# Designing a minibinder for a pyridoxamine 5'-phosphate oxidase N-terminal domain-containing protein

The target is a pyridoxamine 5'-phosphate oxidase N-terminal domain-containing protein from Anaerolineaceae.

Target sequence: MEHTPVTLPPWAQKAQFINLTTFRRNGQAVPTPVWFVAHEGRLYVMTNIQSGKAKRIRATGKARVAPSDVHGNPLGEFVEVRARPVEDESLRRALDAAFDRKYGIQRKIISLVANLRARQTGAPMYFIELELLDTPR

Starting binder: DDDDEFFAELMRNFPKYLEMVKKERKKGPRKEVKKLLVGLFKDKPKEDRKNAKIFADLLLDYVEKEEN

Here is the predicted structure of the unmutated complex.
């Protein structure tokens, strides 16, 4: 079946946080507020490869997202997404630049701390691609 | 699950931490400002407290560079 990407919601260009909701095996929803970037019609988030959200995404490939405030309170409708890790090196470099542009010094400082923690734990940071499955009509 | 809770707190509160460091560094020495910022994480797990010290140094380095 042909995969046709949907148009990103208008908030994708301006929101600072999304509520990224992932699911445990028993179906329990786990909402978290996260930074994100929009890139070439998809959304991307950054997380530790050993995080609970990363594990849940590897297990299910499913999530839902809404724009949110800093505490994760949804500010709009949820959209279902297919979530998968970013493996392509050139895409990772583009995403690093995109996060740097969007979040500036905040991203630079927090990424340095995250990289040091990744060395301590052996669990690197990586990007997750969020492909919107349906745009609300 | 406490996925990335430490980093979520850093992301959420970064403007507050930056403002606090700028204000307090004008009033007192780096060592006291670092102690104040790190103290906000006293109730966190040990690894998070270690990372808070690193964060504080990086944020102070940034603020001090801008002052010059």

All structures and outcomes here are computed predictions; none comes from experimental measurement.

## Step 1: L to P at position 59

Problem: How does proline in the binder's helix 3 compare with the incumbent, the best design so far?

Solution: It is far inferior by the score. Binder L59 only grazes target I109, yet with proline no reliable pose emerges. Proline lacks a backbone NH and probably disrupts the helix.

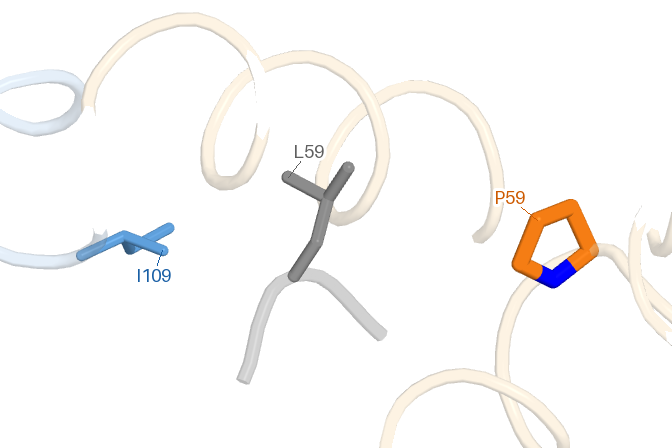
L to P at position 59 near target I109, overlaid on the earlier pose, with the old side chain gray, the new orange and target residues blue. These views use one predicted model apiece and draw its polar contacts as dashes; the text counts only contacts that most of the models share.

## Step 2: D to N at position 4, L to R at 10, F to V at 55

Problem: What follows from two changes in helix 1 and one in helix 3?

Solution: The variant is far inferior, and its placement is uncertain. In the incumbent, D4 hydrogen-bonds to target T47 and forms a salt bridge with target K53, L10 packs against target I110, and F55 against target I109 and V113. Any of the three changes could be responsible.

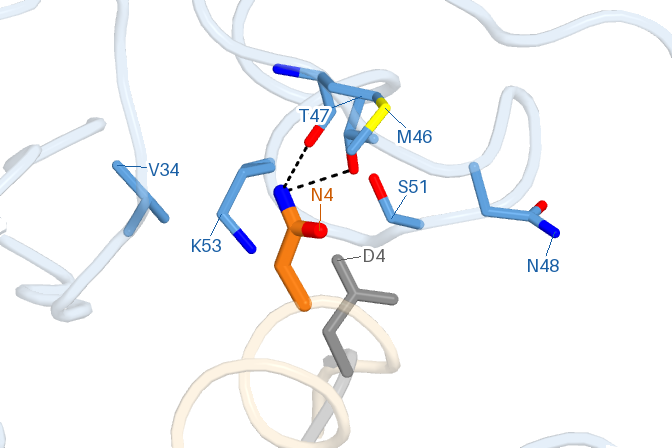
D to N at position 4, near target T47 and K53.

## Step 3: D to G at position 4, R to K at 12, F to L at 55

Problem: How do these smaller side chains fare?

Solution: By the score they are far inferior, again without a dependable pose. The changes remove the charge facing target K53 and alter the residues touching target V70, I109 and V113; their effects cannot be separated.

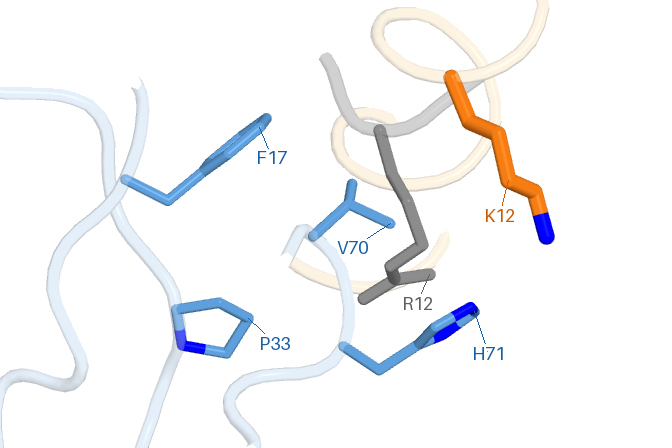
R to K at position 12, near target V70 and H71.

## Step 4: Y to W at position 62

Problem: What does a larger ring do in helix 3?

Solution: Tryptophan is inferior. It touches target I105 and I109 as tyrosine does, but binder D3 loses its hydrogen bonds to the backbone of target G52 and K53. The bulk may shift the binder.

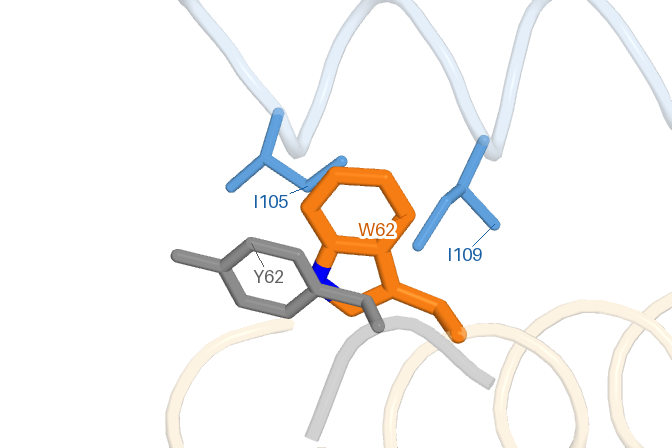
Y to W at position 62, beside target I105 and I109.

## Step 5: D to F at position 1, E to M at 47, L to H at 58

Problem: What if the N-terminus and helix 3 change together?

Solution: The score rates this inferior, and the pose is unreliable. In the incumbent, D1 pairs with target R24 and R56, E47 skims target R117, and L58 rests on target L112. No single change can be blamed.

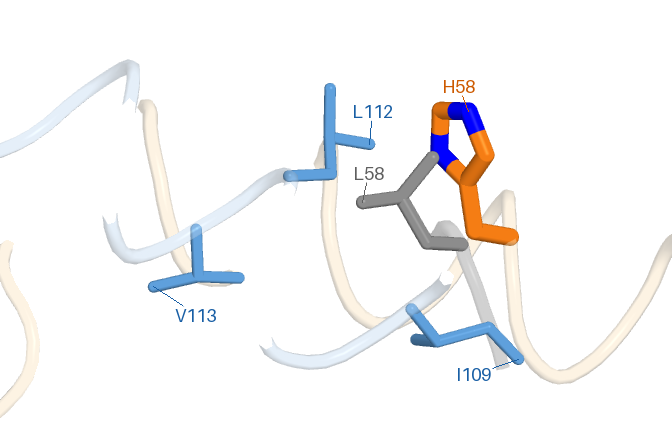
L to H at position 58, near target I109, L112 and V113.

## Step 6: Y to E at position 62

Problem: How does an acid compare with this ring?

Solution: It proves inferior. Binder E62 keeps target I105 but loses I109, and a charge plausibly suits these nonpolar neighbors less than tyrosine does.

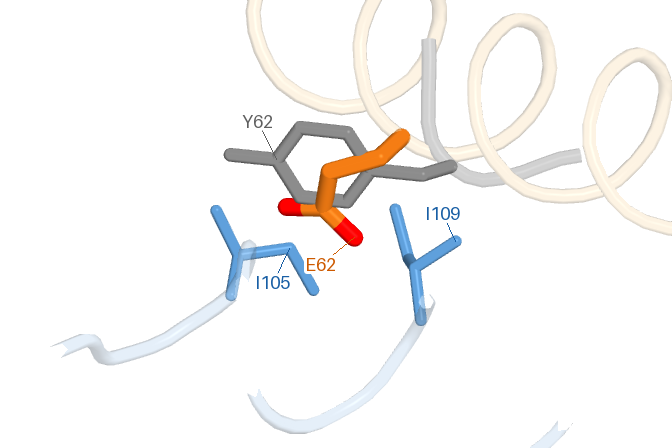
Y to E at position 62, beside target I105 and I109.

## Step 7: D to V at position 4, R to Q at 12, F to Y at 14

Problem: What comes of three changes along helix 1?

Solution: The result is far inferior, with no trustworthy pose. The charges near target K53 and V70 disappear, and a hydroxyl joins the ring that packs against target I105, Q106, I109 and I110. Each might contribute.

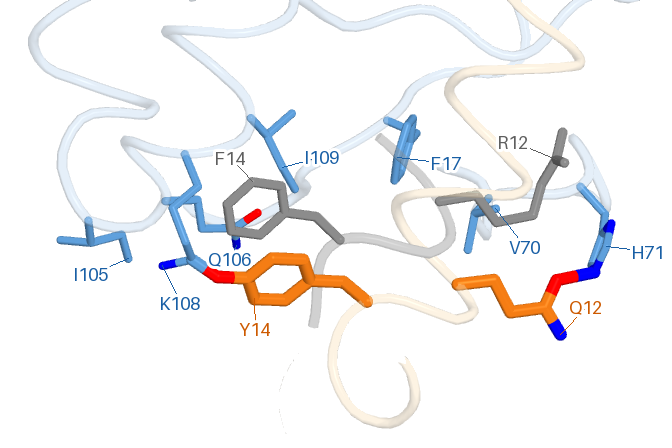
F to Y at position 14 and R to Q at 12, near target I105, Q106, I109 and V70.

## Step 8: D to L at position 1

Problem: What does leucine do in the N-terminal loop?

Solution: The score is about level, and the incumbent stays. Salt bridges to target R24 and R56 vanish, as does binder D3's hydrogen bond to target K53, suggesting that these exposed links contribute little.

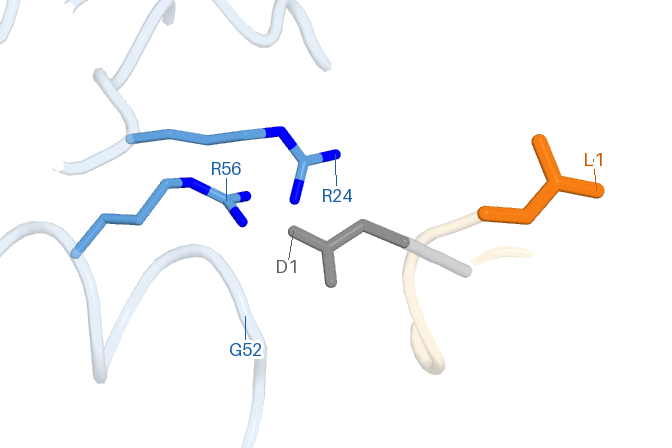
D to L at position 1, near target R24 and R56.

## Step 9: N to L at position 51

Problem: What happens when this helix 3 amide becomes nonpolar?

Solution: The variant is superior by the score and becomes the incumbent. Binder L51 touches the same target residues, V113 and R117, but probably matches the valine and the arginine's hydrocarbon stem better. Binder D3 and D4 gain salt bridges to target K53 and R117 respectively, while binder Y62 leaves target I109.

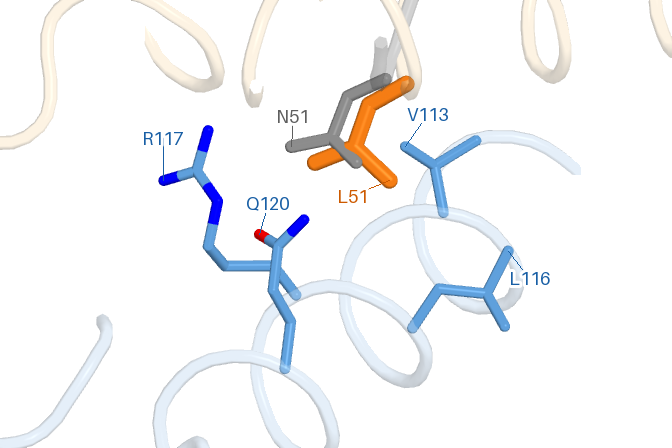
N to L at position 51, beside target V113 and R117.

## Step 10: D to M at position 4

Problem: How does methionine compare with aspartate here?

Solution: Methionine is inferior. It loses the salt bridge to target R117 and finds no lasting contact, while binder D3 loses its bridge to target K53. This basic region appears to favor an acid.

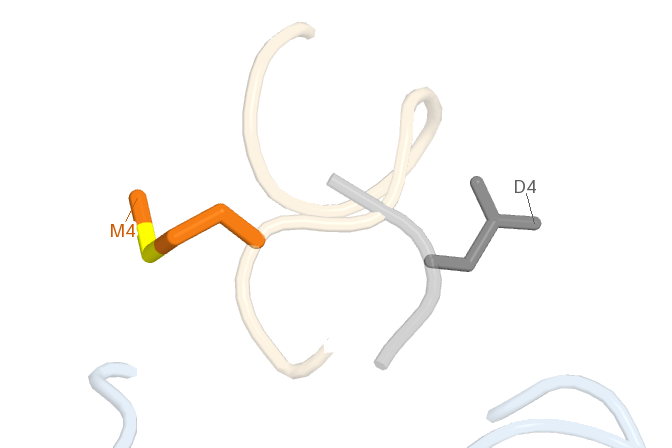
D to M at position 4, with the old binder overlaid on the new pose and no target residue close enough to draw.

## Step 11: E to K at position 47, L to M at 51, L to F at 58

Problem: What do three changes along helix 3 produce?

Solution: They produce a far inferior design. Binder M51 keeps leucine's partners, and F58 trades target I109 for V113 and L116. Binder K47 puts positive charge near target R117, and binder D3 loses its backbone bonds to target G52 and K53. Repulsion is plausible but not isolated.

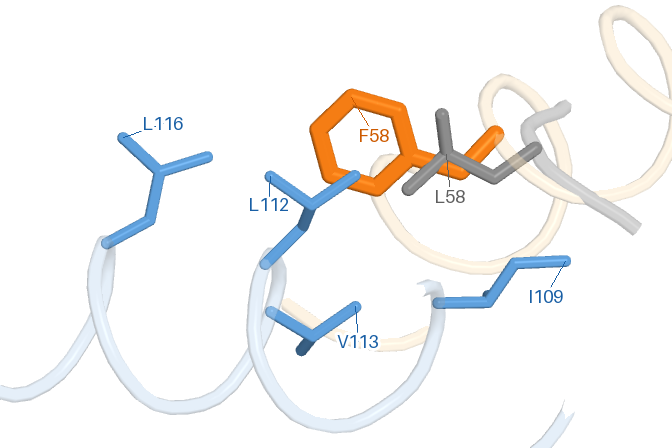
L to F at position 58, among target I109, L112, V113 and L116.

## Step 12: F to W at position 7

Problem: What does a larger ring do in helix 1?

Solution: By the score, it is inferior. Tryptophan adds target I110 to V113, A114 and R117, and binder D4 gains a bridge to target K53, but binder D3 loses its hold on the target's G52 and K53 backbone. Extra bulk may displace the helix end.

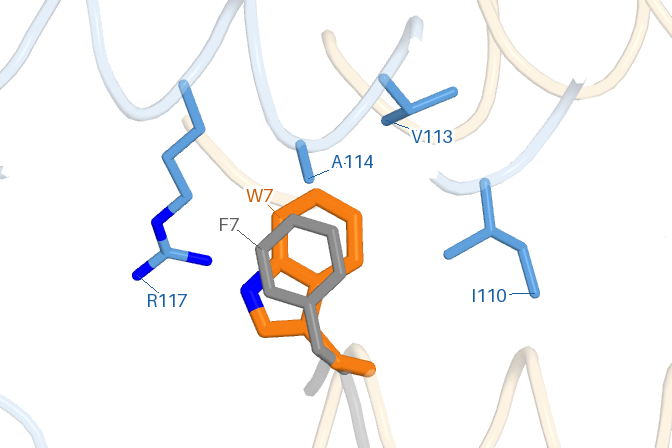
F to W at position 7, among target I110, V113, A114 and R117.

## Step 13: M to Q at position 11

Problem: How does an amide fare at this helix 1 position?

Solution: Glutamine is superior and is carried forward. Methionine touches target W35 and I110, whereas glutamine here keeps only W35, so the contacts do not explain the gain.

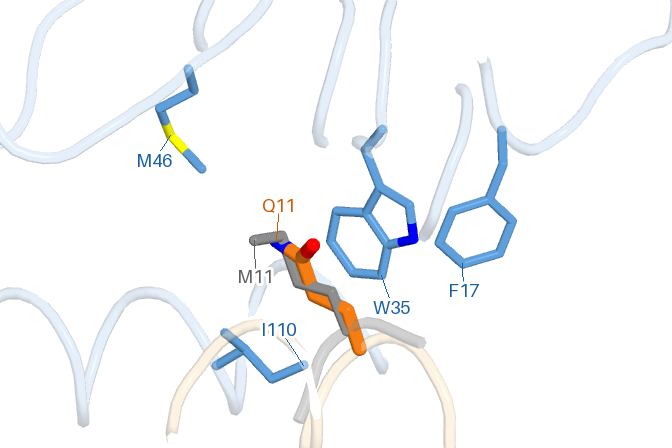
M to Q at position 11, near target W35 and I110.

## Step 14: D to E at position 4, D to Q at 48, I to V at 54

Problem: What follows from lengthening one acid, removing another and trimming a branched side chain?

Solution: The combination is superior, and all three changes join the incumbent. Binder E4 leaves target R117 to hydrogen-bond with the backbone of target G52 and pair with K53. Binder Q48 gives up aspartate's bridge to target R117, which binder D3 and E47 now contact, while binder V54 still touches target L116. The acids may be better arranged, but credit belongs to the set.

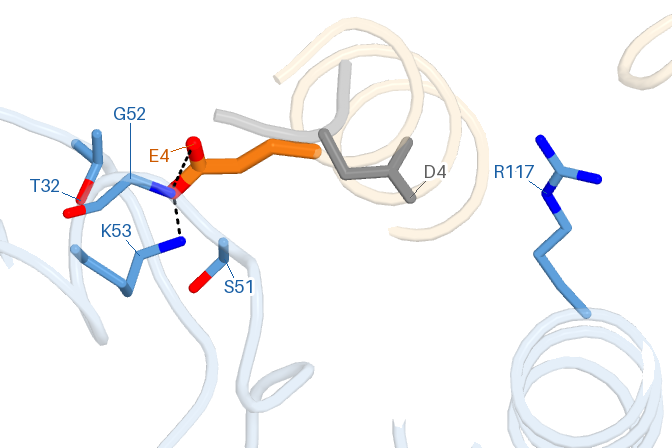
D to E at position 4, with target G52, K53 and R117.

## Step 15: D to S at position 1

Problem: What does serine do at the N-terminus?

Solution: The score is essentially unchanged, so aspartate stays. Contact with target S51 disappears, again suggesting a tolerant position.

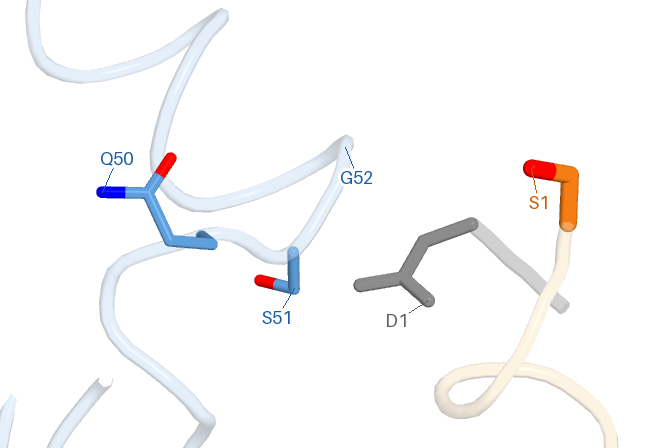
D to S at position 1, near target S51.

## Step 16: E to W at position 4, P to S at 15, Y to I at 62

Problem: How do these three scattered changes fare?

Solution: Together they are far inferior. Binder W4 loses the bonds to target G52 and K53, S15 loses a faint touch on target Q106, and I62 adds target I109 to I105. Binder F7 also leaves target R117. Losing the acid would echo step 10, though that is not isolated.

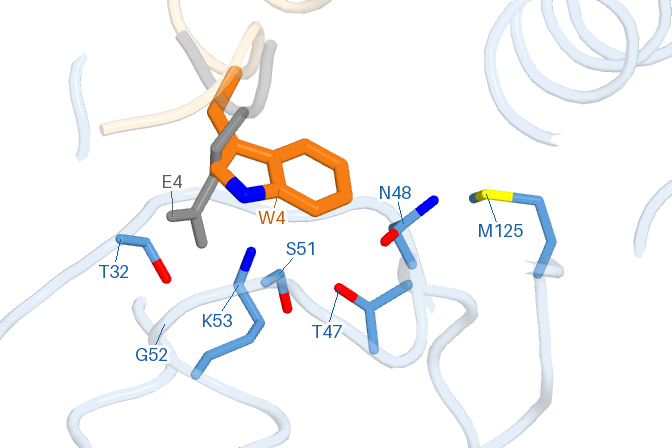
E to W at position 4, near target G52 and K53.

## Step 17: P to E at position 15

Problem: What does glutamate do in place of this helix 1 proline?

Solution: The score finds it inferior. A glancing contact with target Q106 becomes a hydrogen bond, which does not explain the decline. Proline may help shape the helix.

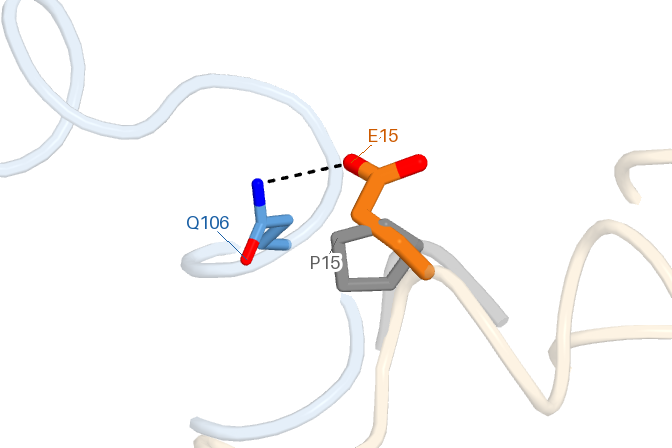
P to E at position 15, beside target Q106.

## Step 18: L to E at position 58

Problem: How does an acid fare at this helix 3 position?

Solution: It is roughly equal by the score, and leucine stays. Glutamate still packs against target I109 and L112, perhaps using its hydrocarbon stem while its charge faces water.

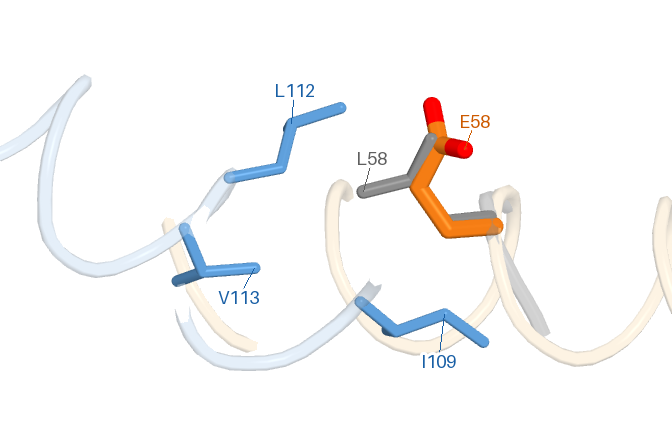
L to E at position 58, beside target I109 and L112.

## Step 19: D to N at position 3, F to L at 7, L to V at 59

Problem: What comes of one neutralized acid and two smaller nonpolar residues?

Solution: This design is far inferior. Binder N3 touches target R117 without the salt bridge, and L7 keeps target A114 but loses V113 and R117. Binder V59 packs against target I109, while binder F14 leaves target I105. Both weakened helix 1 sites may matter.

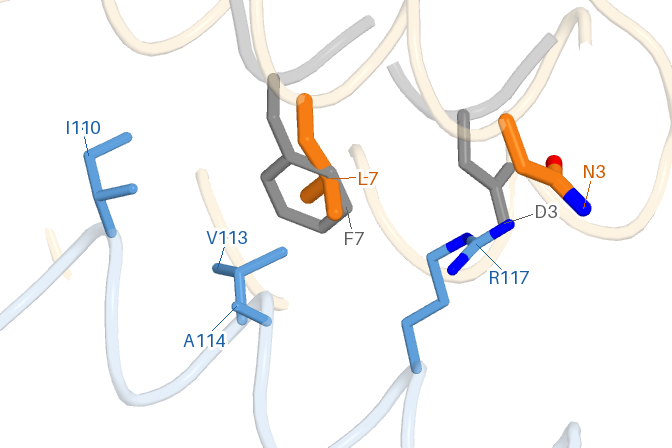
F to L at position 7 and D to N at 3, near target V113, A114 and R117.

## What this target wants

The overall best is the design from step 14, far superior to the start by the score and with a confidently predicted interface. It carries E to replace D at position 4, along with M to Q at 11, D to Q at 48, N to L at 51 and I to V at 54.

Final binder: DDDEEFFAELQRNFPKYLEMVKKERKKGPRKEVKKLLVGLFKDKPKEQRKLAKVFADLLLDYVEKEEN

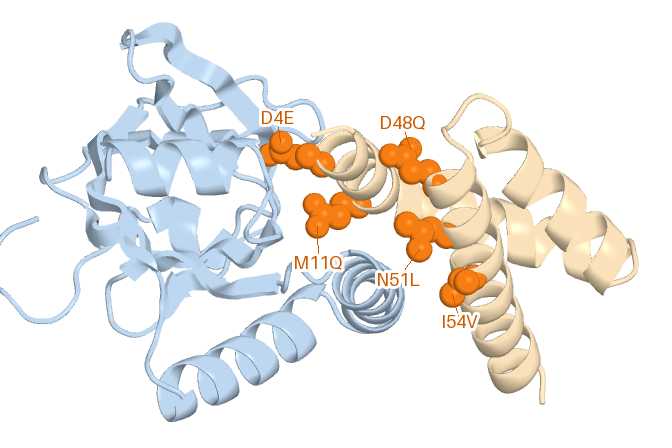
The final complex, with the target pale blue, the binder pale orange and side chains that differ from the start as orange spheres.

The predictions favor nonpolar side chains along the target's helical surface from I105 to R117. Binder F7, L10, F14, L51, V54 and F55 cover it, with Y62 at the edge, although the roles of positions 10, 14, 54 and 55 rest on contacts and combined changes. Leucine is preferred to asparagine at 51. Binder Q11 sits against target F17, W35 and I110 in the final model, and binder R12 against target V70 and H71.

The predictions also favor acids facing the target's basic residues, with binder D3 at R117 and binder E4 at K53. Position 1 is tolerant, and 58 accepts glutamate. They disfavor proline at 59, tryptophan at 7 or 62, glutamate at 15 or 62, removal of the acid at 4 and, less certainly, positive charge near target R117.